# An antibody Fv against a bacterial epimerase/dehydratase family protein

The target is a bacterial protein of the NAD-dependent epimerase/dehydratase family, possibly just one domain of it.

Target sequence: MRVFLTGSTGFIGGSLATELLRSGHEVVGLTRSPAAVKPLAELGVEPVVGSLDDPVLLAREAARADAVINAADSDHHGAVVALSEALAGSGKPLLHTSVQHRGG

Starting Fv: VH: QVQLQQPGAELVKPGASVKLSCKASGYTFTKHNMNWVKQRPGQGLEWIGNVIPRFDEINYNEKFKNKATLTVDTSSSTAYMQLSSLTSDDSAFYYCVREYNTDLDYWGQGTLVTVSA VL: EIVMTQAAPSVPVTPGESVSISCRSSKSLKDFFGFTLLNWFLQRPGQSPQLLIYRLSNRFSGVPDRFSGSGSETAFTLRTSRVEAEDVGVYYCMQNVQSPFTFGSGTKLELK

This is the structural model for those sequences.
């Protein structure tokens, strides 16, 4: 399966990318940092440099994927809307992860 | 044009070992998992295990963990399966099968192993 | 391990008929994403198996649109409309949601 993953260099996103690759999935990873391109490619992730603030990029990558995981910022309303609208009616899964600080 | 080249047949004696090869071409070998499947003549299919070349990891069906040894040579894009302590129950077709996006999409033509005294 | 059951060992068919082949699993085949990882293969006489259907209902590249897959949590159906002579062979269902991957025993489609 082709999976579009945001937050691919974060703790949760990186762990998900590795598990998806072990299962034989193809992973396309969004990163804001051009410096992450080489490490992501060496892991086996297809890097895409961009931002959650770019709804056209998000929609394009979501449309090319079989599934989307938002492991970056689930509170980013514009990204959530862009991903949801791009997959509307497609039946493709869209998963949002959240990191909540439970100690404070 | 994905291709998985396997030898057509192997004739071996009981108690011996045999190492089966599967040479892959037409794709980037390390980007896809390689599976092995057994089929006795006229019978069904059994998954033996797979190799994940990117992580150098191997998963075995428990049923075959003491029979089969899976390896890869990434420099030659070749997967191998060694079958040990051969008996008549090991006489079968053995297929290598590429795994792309979890799908077992391309099958080799299979190697017929015949264990005969 | 997940047991895959194909109750019918063979199905006789006349060319031009529509047929259904059934498969059941001992457990749900839904993965992390909610996809159902149920696959169908055809093995024609003298050939290796070939992928027909993946993830329940998706036709693999080059597979005629007369083939369709459907199902629910543990009960699955491969349909082929207007059967042709080239459709003769053994059909296997397979799950790849958990290791070990397991196949059904096969259903042979035979011409009458």
């Amino acid at each position: 399966m082709r999976v579009f993953l945001t937050g691919s260099t974060g703790f949760i996103g990186g762990s998900l990318a590795t598990e998806l690759l072990r299962s034989g999935h193809e992973v396309v990873g969004l990163t804001r940092s051009p410096a992450a391109v080489k490490p992501l490619a060496e892991l086996g992730v297809e890097p895409v440099v961009g931002s959650l603030d770019d709804p056209v990029l998000l929609a394009r990558e979501a449309a090319r994927a079989d599934a989307v995981i938002n492991a970056a910022d689930s509170d980013h309303h514009g990204a959530v809307v862009a991903l949801s609208e791009a997959l509307a009616g497609s039946g493709k899964p869209l998963l949002h992860t959240s990191v909540q600080h439970r100690g404070g | 044009q994905v291709q998985l080249q396997q030898p057509g047949a192997e004739l071996v004696k009981p108690g011996a070992s045999v190492k089966l090869s599967c040479k892959a071409s037409g794709y980037t070998f390390t980007k896809h998992n390689m599976n092995w499947v057994k089929q006795r003549p006229g019978q069904g299919l059994e998954w033996i295990g797979n190799v994940i070349p990117r992580f150098d990891e191997i998963n075995y069906n428990e049923k075959f963990k003491n029979k089969a040894t899976l390896t890869v040579d990434t420099s030659s894009s070749t997967a191998y399966m060694q079958l040990s302590s051969l008996t008549s129950d090991d006489s079968a077709f053995y297929y290598c099968v590429r795994e792309y996006n979890t799908d077992l999409d391309y099958w080799g033509q299979g190697t017929l192993v015949t264990v005969s005294a | 391990e997940i047991v895959m059951t194909q109750a019918a060992p063979s199905v006789p068919v006349t060319p031009g008929e529509s047929v259904s082949i059934s498969c059941r699993s001992s457990k749900s085949l839904k993965d992390f994403f909610g996809f159902t990882l149920l696959n169908w293969f055809l093995q024609r006489p003298g050939q290796s198996p070939q992928l027909l259907i993946y993830r329940l209902s998706n036709r693999f590249s080059g597979v005629p649109d007369r083939f369709s897959g459907s199902g629910s949590e543990t009960a699955f159906t491969l349909r082929t409309s207007r059967v042709e002579a080239e459709d003769v062979g053994v059909y296997y269902c397979m799950q790849n949601v958990q290791s070990p991957f397991t196949f059904g025993s096969g259903t042979k489609l035979e011409l009458k």

The starting Fv has no settled position on the target, so we cannot say what its loops touch. All structures and binding changes here are computed, and none is measured at the bench.

Binder residues carry a VH or VL label and are numbered sequentially along each chain, not by an antibody scheme. Each step makes one or more replacements in the running best, initially the starting Fv.

## 1. VH Tyr100

The first replacement is VH tyrosine 100 to phenylalanine, removing a hydroxyl with no known partner in CDR-H3. The change is predicted to be neutral for binding and is not kept. The Fv's position stays uncertain.

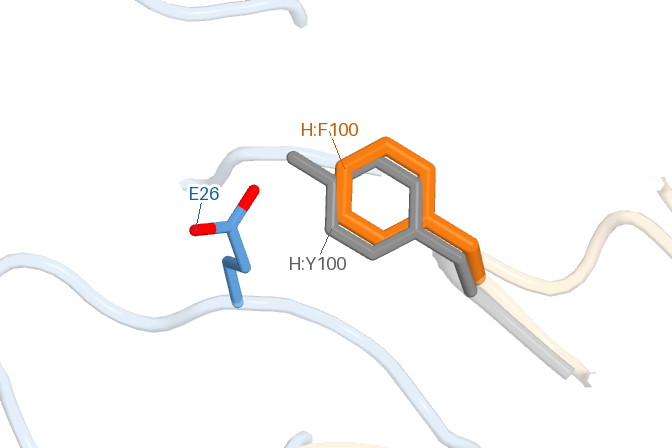
VH tyrosine 100 to phenylalanine, with the old side chain gray, the new one orange and target Glu26 blue. Throughout, dashed lines are the polar contacts of just the one model drawn; a bond that most other predictions lack is treated as absent in the text.

## 2. VL Phe33

VL phenylalanine 33 to tyrosine adds a hydroxyl to a CDR-L1 ring whose partners are undefined. Predicted binding goes down, and phenylalanine stays. There is no reliable geometry to explain the loss.

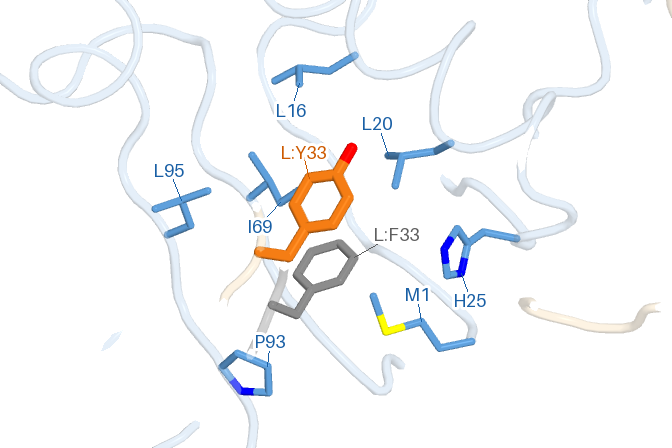
VL phenylalanine 33 to tyrosine, with target Met1, Leu20, Ile69 and Leu95.

## 3. CDR-H2, CDR-H3 and CDR-L1

This step combines VH arginine 54 to lysine, VH tyrosine 100 to glycine, VL aspartate 31 to histidine and VL phenylalanine 32 to histidine, all without established contacts. This binder is expected to hold the target less avidly than the running best and is dropped. Its placement is unresolved, and no single replacement can be blamed.

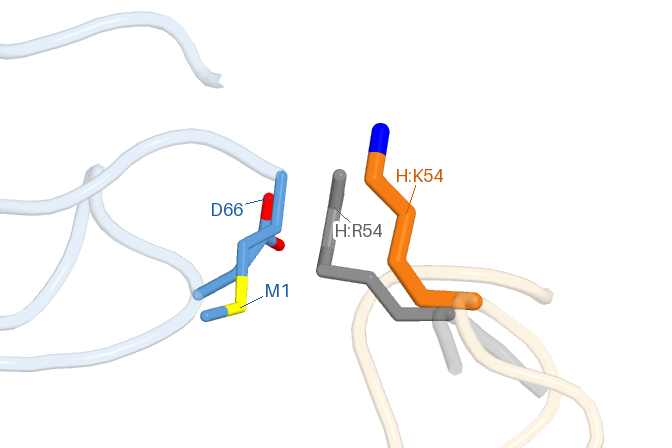
VH arginine 54 to lysine, with target Met1 and Asp66 and the old binder laid onto the new pose.

## 4. CDR-H2, CDR-L1 and CDR-L2

Again with no contacts to go on, we have VH isoleucine 52 to tyrosine, VL phenylalanine 32 to tyrosine, VL phenylalanine 35 to tyrosine and VL arginine 55 to tryptophan. The prediction is a poorer binder than the running best, so the set is discarded. The extra aromatic bulk brings no definite docking.

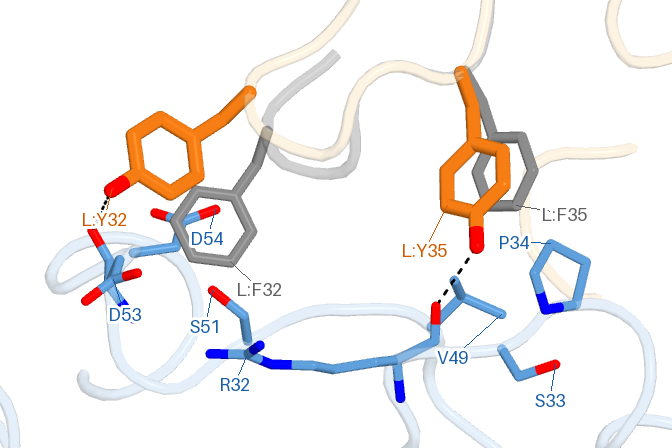
VL phenylalanines 32 and 35 to tyrosine, with target Arg32, Pro34 and Asp53 and the old binder laid onto the new pose.

## 5. VL Arg55

VL arginine 55 to lysine keeps the positive charge at a CDR-L2 position with no assigned partner. In this model, it appears to leave the Fv worse at binding, so arginine stays. The structure is too uncertain to say why.

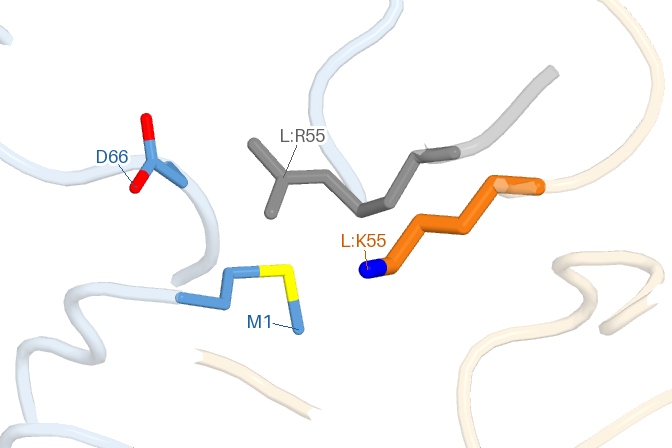
VL arginine 55 to lysine, with target Met1 and Asp66.

## 6. VL Phe32

VL phenylalanine 32 to isoleucine trades a ring of unknown contacts for a branched hydrophobic chain. The change is computed to be neutral for binding and is not retained. The Fv still has no clear seat.

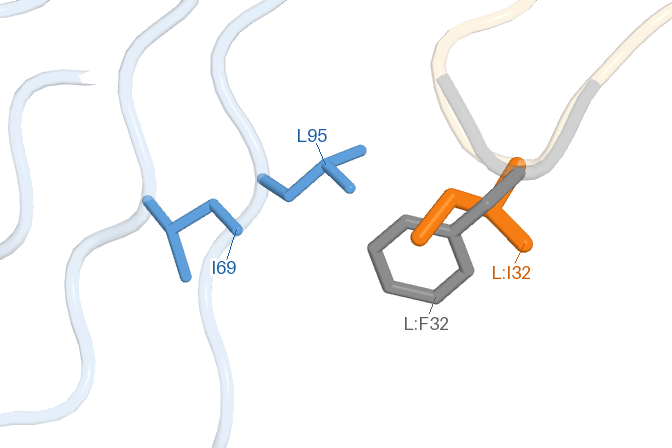
VL phenylalanine 32 to isoleucine, with target Ile69 and Leu95.

## 7. VH Asn33

VH asparagine 33 to histidine puts an imidazole in place of a CDR-H1 amide with no known contacts. Predicted binding goes up, and this becomes the running best.

The Fv now takes a definite position, with VH His33 against target Ser23 and Gly24, where a helix runs out into a loop. A flat ring plausibly fits over these small residues better than the shorter amide.

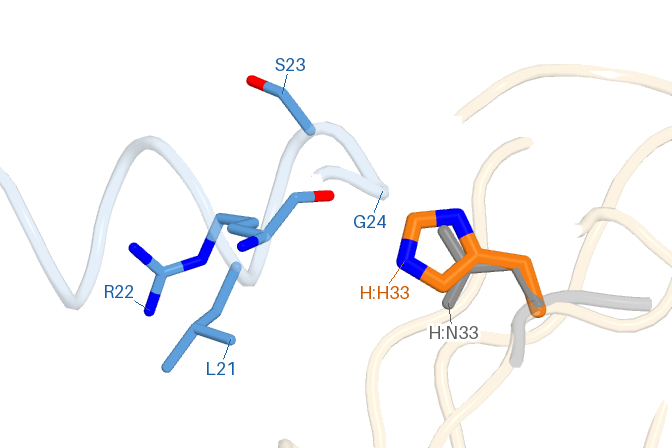
VH asparagine 33 to histidine, with target Leu21 through Gly24.

## 8. CDR-H3, CDR-L1 and CDR-L2

The replacements are VH tyrosine 100 to histidine, VL phenylalanine 33 to serine, VL phenylalanine 35 to leucine and VL arginine 55 to lysine. VH Tyr100 only grazes target Glu26, whereas VL Phe33 sits in a hydrophobic patch of target Met1, Val3, Leu20, Ala67, Ile69, Pro93 and Leu95. VL Phe35 covers target Met1 and Pro93, and VL Arg55 touches target Met1 and forms a salt bridge with Asp66.

The variant is predicted to bind far less avidly than the running best and is dropped. Its docking becomes uncertain. I suspect that serine leaves the hydrophobic patch unfilled, though this step does not isolate it.

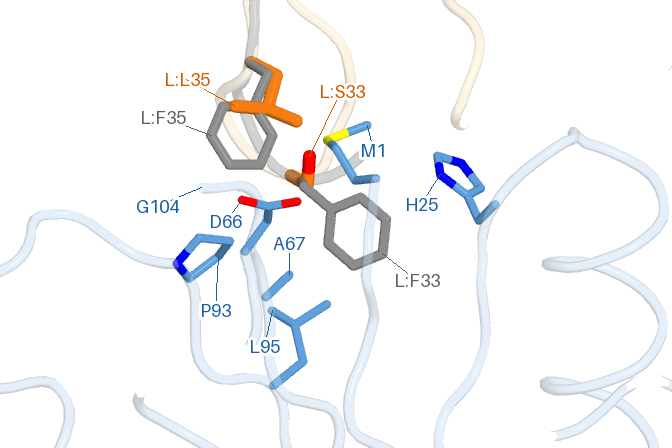
VL phenylalanine 33 to serine and phenylalanine 35 to leucine, laid onto the earlier pose, with target Met1, Ala67, Pro93 and Leu95.

## 9. VL Phe35

VL phenylalanine 35 to leucine now comes alone, removing the ring that lies on target Met1 and Pro93. The prediction is a far poorer binder than the running best, and the variant is set aside. With no dependable placement left, a reasonable inference is that this design needs the ring's broad surface to stay seated.

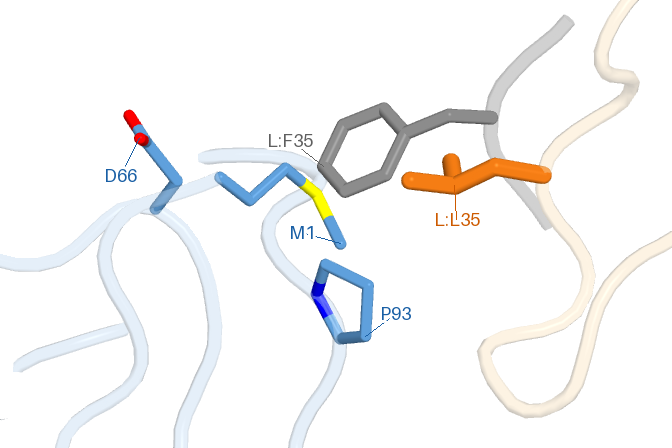
VL phenylalanine 35 to leucine, with target Met1, Asp66 and Pro93.

## 10. CDR-H3 and CDR-L1

This step combines VH asparagine 101 to arginine, VH threonine 102 to lysine, VL phenylalanine 35 to leucine and VL leucine 37 to glutamine. VH Asn101 rests on target Met1, pairs with it backbone to backbone, and hydrogen-bonds to Glu26. VH Thr102 pairs similarly with target Gly24 and lies against Gly24 and His25. VL Phe35 covers target Met1 and Pro93, while VL Leu37 has no lasting contact.

In this model, the combination appears to leave the Fv better at binding, and all four replacements carry forward.

The backbone pairing survives. VH Arg101 lies along target Met1, Arg2 and Glu26, forming a salt bridge with Glu26 despite the like charge of Arg2 nearby. VH Lys102 adds a hydrogen bond to the backbone of target Ser23, and VH His33 gains one to that of target Leu21. VL Leu35 keeps the ring's partners, and VL Gln37 makes no steady contact. Since leucine alone was costly, the other replacements probably compensate, perhaps through the new polar bonds.

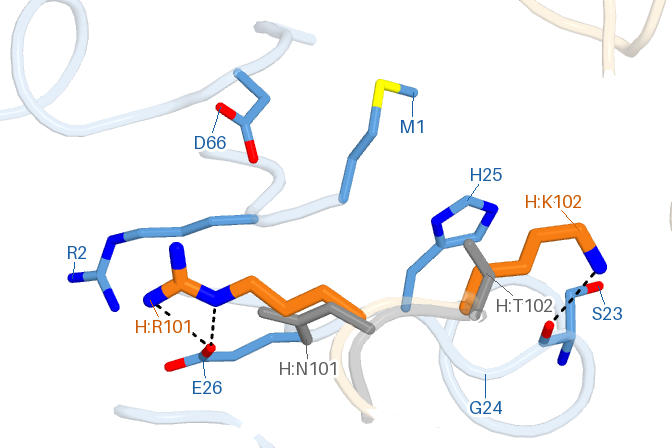
VH asparagine 101 to arginine and threonine 102 to lysine, with target Met1, Arg2 and Ser23 through Glu26.

## 11. CDR-H2, CDR-L1 and CDR-L2

Next come VH isoleucine 52 to valine, VH phenylalanine 55 to isoleucine, VL phenylalanine 33 to tryptophan and VL arginine 55 to histidine. VH Ile52 brushes target Arg22, and VH Phe55 rests on target Thr18, Leu21 and Arg22. VL Phe33 fills the hydrophobic patch, and VL Arg55 touches target Met1.

The change is predicted to hurt binding badly and is rejected. The Fv loses its defined position. Tryptophan may be too large for the patch, or the smaller VH side chains may cover the helix poorly.

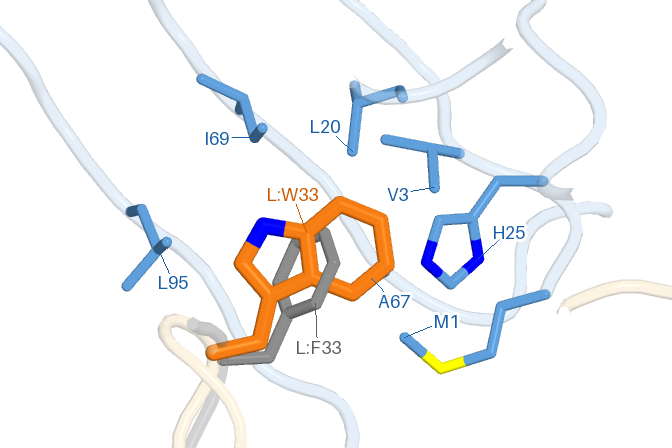
VL phenylalanine 33 to tryptophan, laid onto the earlier pose, with target Val3, Leu20, Ile69 and Leu95.

## 12. CDR-H2, CDR-H3 and CDR-L1

Here we have VH arginine 54 to tyrosine, VH arginine 101 to tyrosine, VH lysine 102 to asparagine and VL leucine 35 to isoleucine. VH Arg54 touches target Gly44, VH Arg101 bonds to target Met1 and Glu26, VH Lys102 bonds to target Ser23 and Gly24, and VL Leu35 covers target Met1 and Pro93.

Predicted binding drops sharply, and nothing is kept. No trustworthy pose remains. Tyrosine cannot form the Glu26 salt bridge, which may be part of the cause.

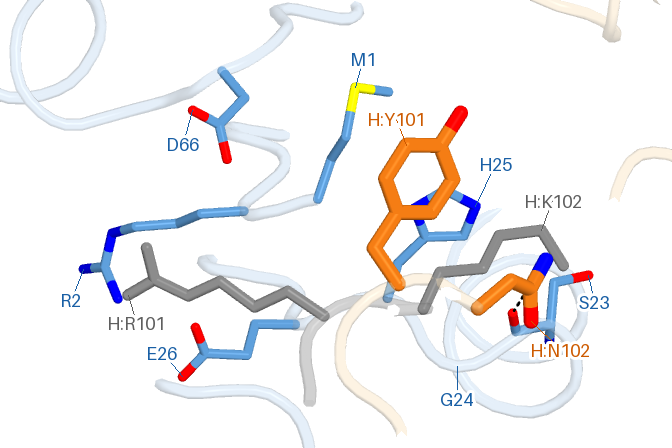
VH arginine 101 to tyrosine and lysine 102 to asparagine, with target Met1, Arg2 and Ser23 through Glu26.

## 13. CDR-H2, CDR-H3 and CDR-L1

The replacements are VH glutamate 57 to lysine, VH lysine 102 to glutamine, VL phenylalanine 32 to glutamine and VL phenylalanine 33 to tyrosine. VH Glu57 forms a salt bridge with target Arg22, and VH Lys102 holds target Ser23 through His25. VL Phe32 leans on target Leu95, beside VL Phe33 in the patch.

This binder is expected to hold the target far less avidly than the running best and is discarded.

It stays docked, so we can see what changes. VH Lys57 loses the salt bridge and hardly reaches target Arg22, as suits like charges. VL Gln32 lets go of target Leu95. VL Tyr33 retains only target Met1, Pro93 and Leu95, suggesting that the patch resists a hydroxyl, consistent with step 2. VH Gln102 keeps the backbone bonds and adds a hydrogen bond to target His25, so it seems the least likely culprit.

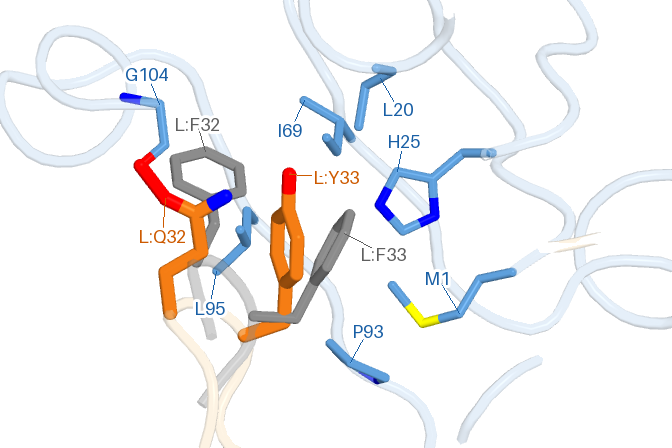
VL phenylalanine 33 to tyrosine and phenylalanine 32 to glutamine, with target Met1, Ile69, Pro93 and Leu95.

## 14. The three VH loops

This step makes VH histidine 33 to tyrosine, VH arginine 54 to tryptophan, VH phenylalanine 55 to valine and VH lysine 102 to glutamine. VH His33 and Phe55 both engage target Leu21 and Arg22, VH Arg54 touches target Gly44, and VH Lys102 follows target Ser23 through His25.

The prediction is a much poorer binder than the running best, which stands. The docking is unclear, but altering both rings at the helix end plausibly spoils the fit.

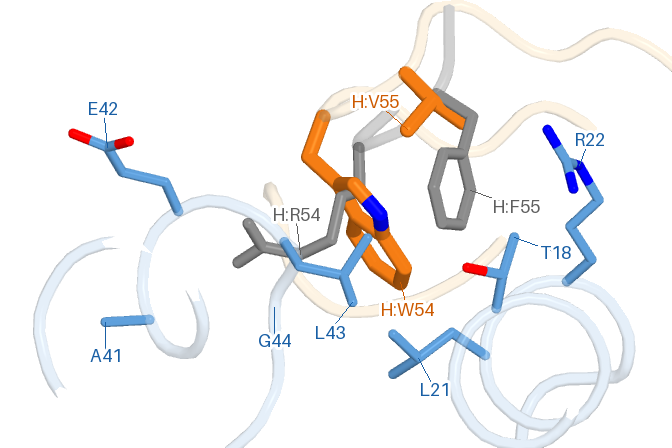
VH arginine 54 to tryptophan and phenylalanine 55 to valine, laid onto the earlier pose, with target Leu21, Arg22, Glu42 and Gly44.

## 15. VH Glu99

VH glutamate 99 to methionine removes a charge that just skims target Ser23 and Gly24. In this model, it appears to leave the Fv better at binding, giving a new running best.

VH Met99 touches the same residues just as lightly, while VH His33 gains packing against target Ser23. The direct contacts explain little. Possibly a neutral side chain avoids the cost of stripping water from a carboxylate, or helps the histidine settle.

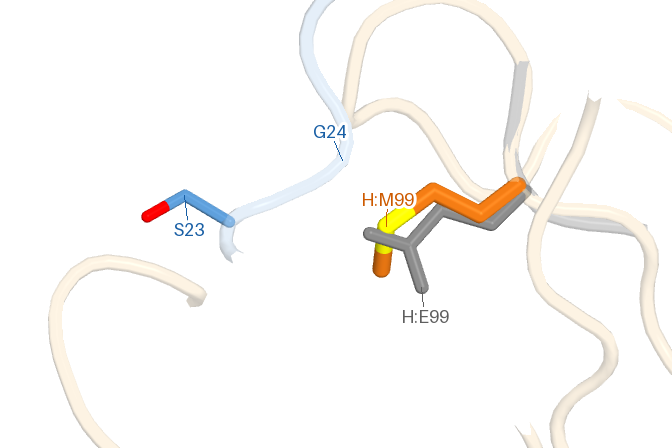
VH glutamate 99 to methionine, with target Ser23 and Gly24.

## 16. CDR-H2, CDR-H3 and CDR-L1

Now come VH isoleucine 52 to leucine, VH phenylalanine 55 to methionine, VH arginine 101 to lysine and VL leucine 35 to serine. VH Ile52 touches target Arg22, and VH Phe55 covers target Leu21 and Arg22. VH Arg101 bridges to target Glu26, and VL Leu35 lies on target Met1 and Pro93.

The change is computed to hurt binding severely and is dropped. The Fv has no clear placement, so conserving the charge at VH 101 is not enough here. Lost hydrophobic surface at VL 35 may contribute.

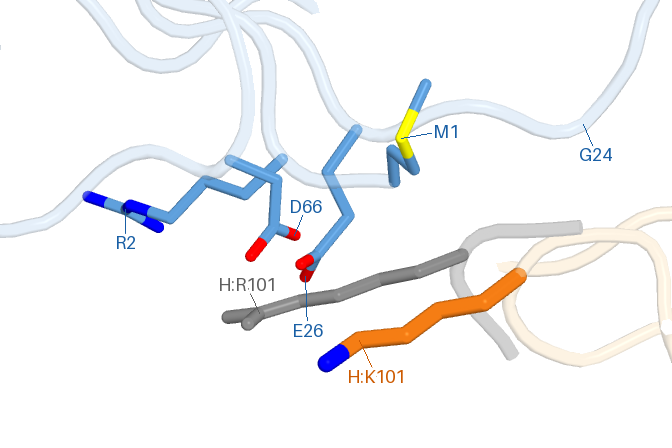
VH arginine 101 to lysine, with target Met1, Arg2 and Glu26.

## 17. CDR-H1, CDR-H3, CDR-L1 and CDR-L2

The replacements are VH histidine 32 to phenylalanine, VH arginine 101 to leucine, VL leucine 35 to serine and VL arginine 55 to tyrosine. VH His32 grazes target Glu26, the salt-bridge partner of VH Arg101, and the latter three all touch target Met1.

Predicted binding falls steeply, and the running best stays. The pose is unresolved, but disturbing the surroundings of Met1 while removing the salt bridge could account for the loss.

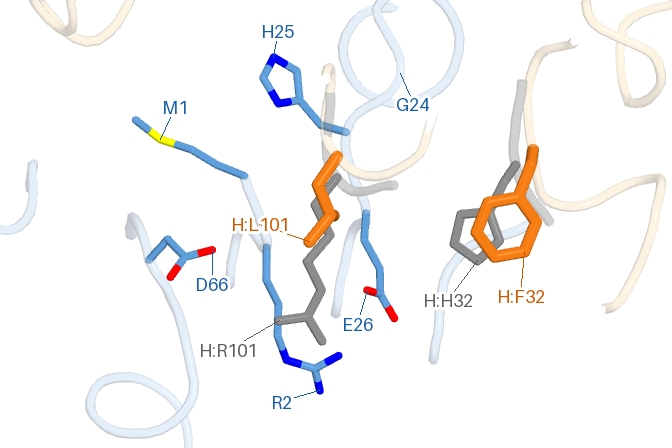
VH arginine 101 to leucine and histidine 32 to phenylalanine, with target Met1, Arg2 and Glu26.

## 18. VL Thr36

VL threonine 36 to isoleucine alters a CDR-L1 residue with no persistent target contact. The variant is expected to bind about as avidly as the running best and is not kept. Isoleucine also stays clear of the target, which probably explains the indifference.

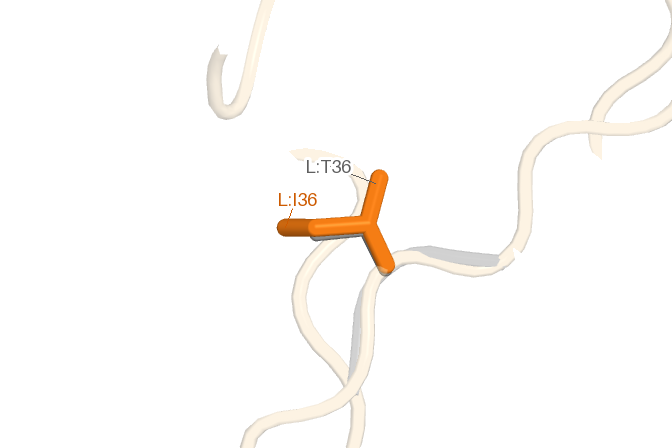
VL threonine 36 to isoleucine, with no target residue near enough to draw.

## The final design and what the target wants

The overall best is the design from step 15, with a confidently modelled interface and far better predicted binding than the start. It carries the new residues VH His33, Met99, Arg101 and Lys102, and VL Leu35 and Gln37.

Final Fv: VH: QVQLQQPGAELVKPGASVKLSCKASGYTFTKHHMNWVKQRPGQGLEWIGNVIPRFDEINYNEKFKNKATLTVDTSSSTAYMQLSSLTSDDSAFYYCVRMYRKDLDYWGQGTLVTVSA VL: EIVMTQAAPSVPVTPGESVSISCRSSKSLKDFFGLTQLNWFLQRPGQSPQLLIYRLSNRFSGVPDRFSGSGSETAFTLRTSRVEAEDVGVYYCMQNVQSPFTFGSGTKLELK

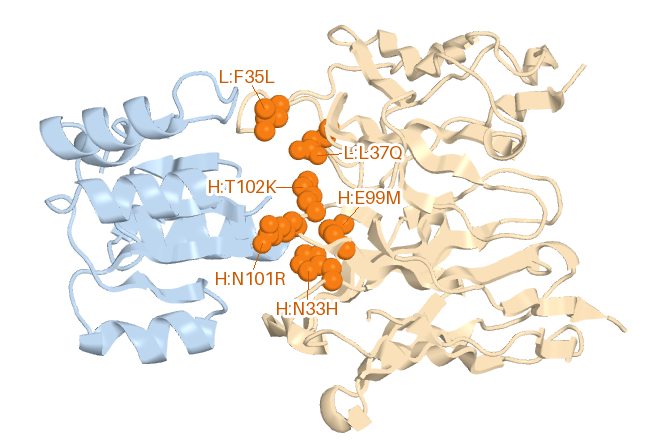
The final complex, with the target pale blue, the binder pale orange and side chains that differ from the start as orange spheres.

The predictions favor a binder that wraps the helix end and loop from target Leu21 to Glu26, together with target Met1. Histidine at VH 33 packs on the helix end and bonds to its backbone, and methionine is preferred to glutamate at VH 99. These are the only gains traced to single replacements.

VH 101 and 102 pair with the target's backbone, with arginine at 101 reaching target Glu26 and lysine at 102 lying against target His25. In CDR-H2, hydrophobic VH Ile52 and Phe55 and acidic VH Glu57 gather around target Arg22, while VH Arg54 bonds to the backbone of target Glu42. Support for these choices comes from contacts and grouped replacements.

On the VL side, the predictions favor a plain phenyl ring at position 33 in the hydrophobic patch, flanked by nonpolar residues at 32 and 35, with arginine at 55 against target Met1. They disfavor tyrosine at VL 33, lysine at VL 55, and leucine at VL 35 without its accompanying replacements. Less directly, they argue against resizing the VL 33 ring, making its flanking residues polar, or giving up the salt bridges to target Arg22 and Glu26.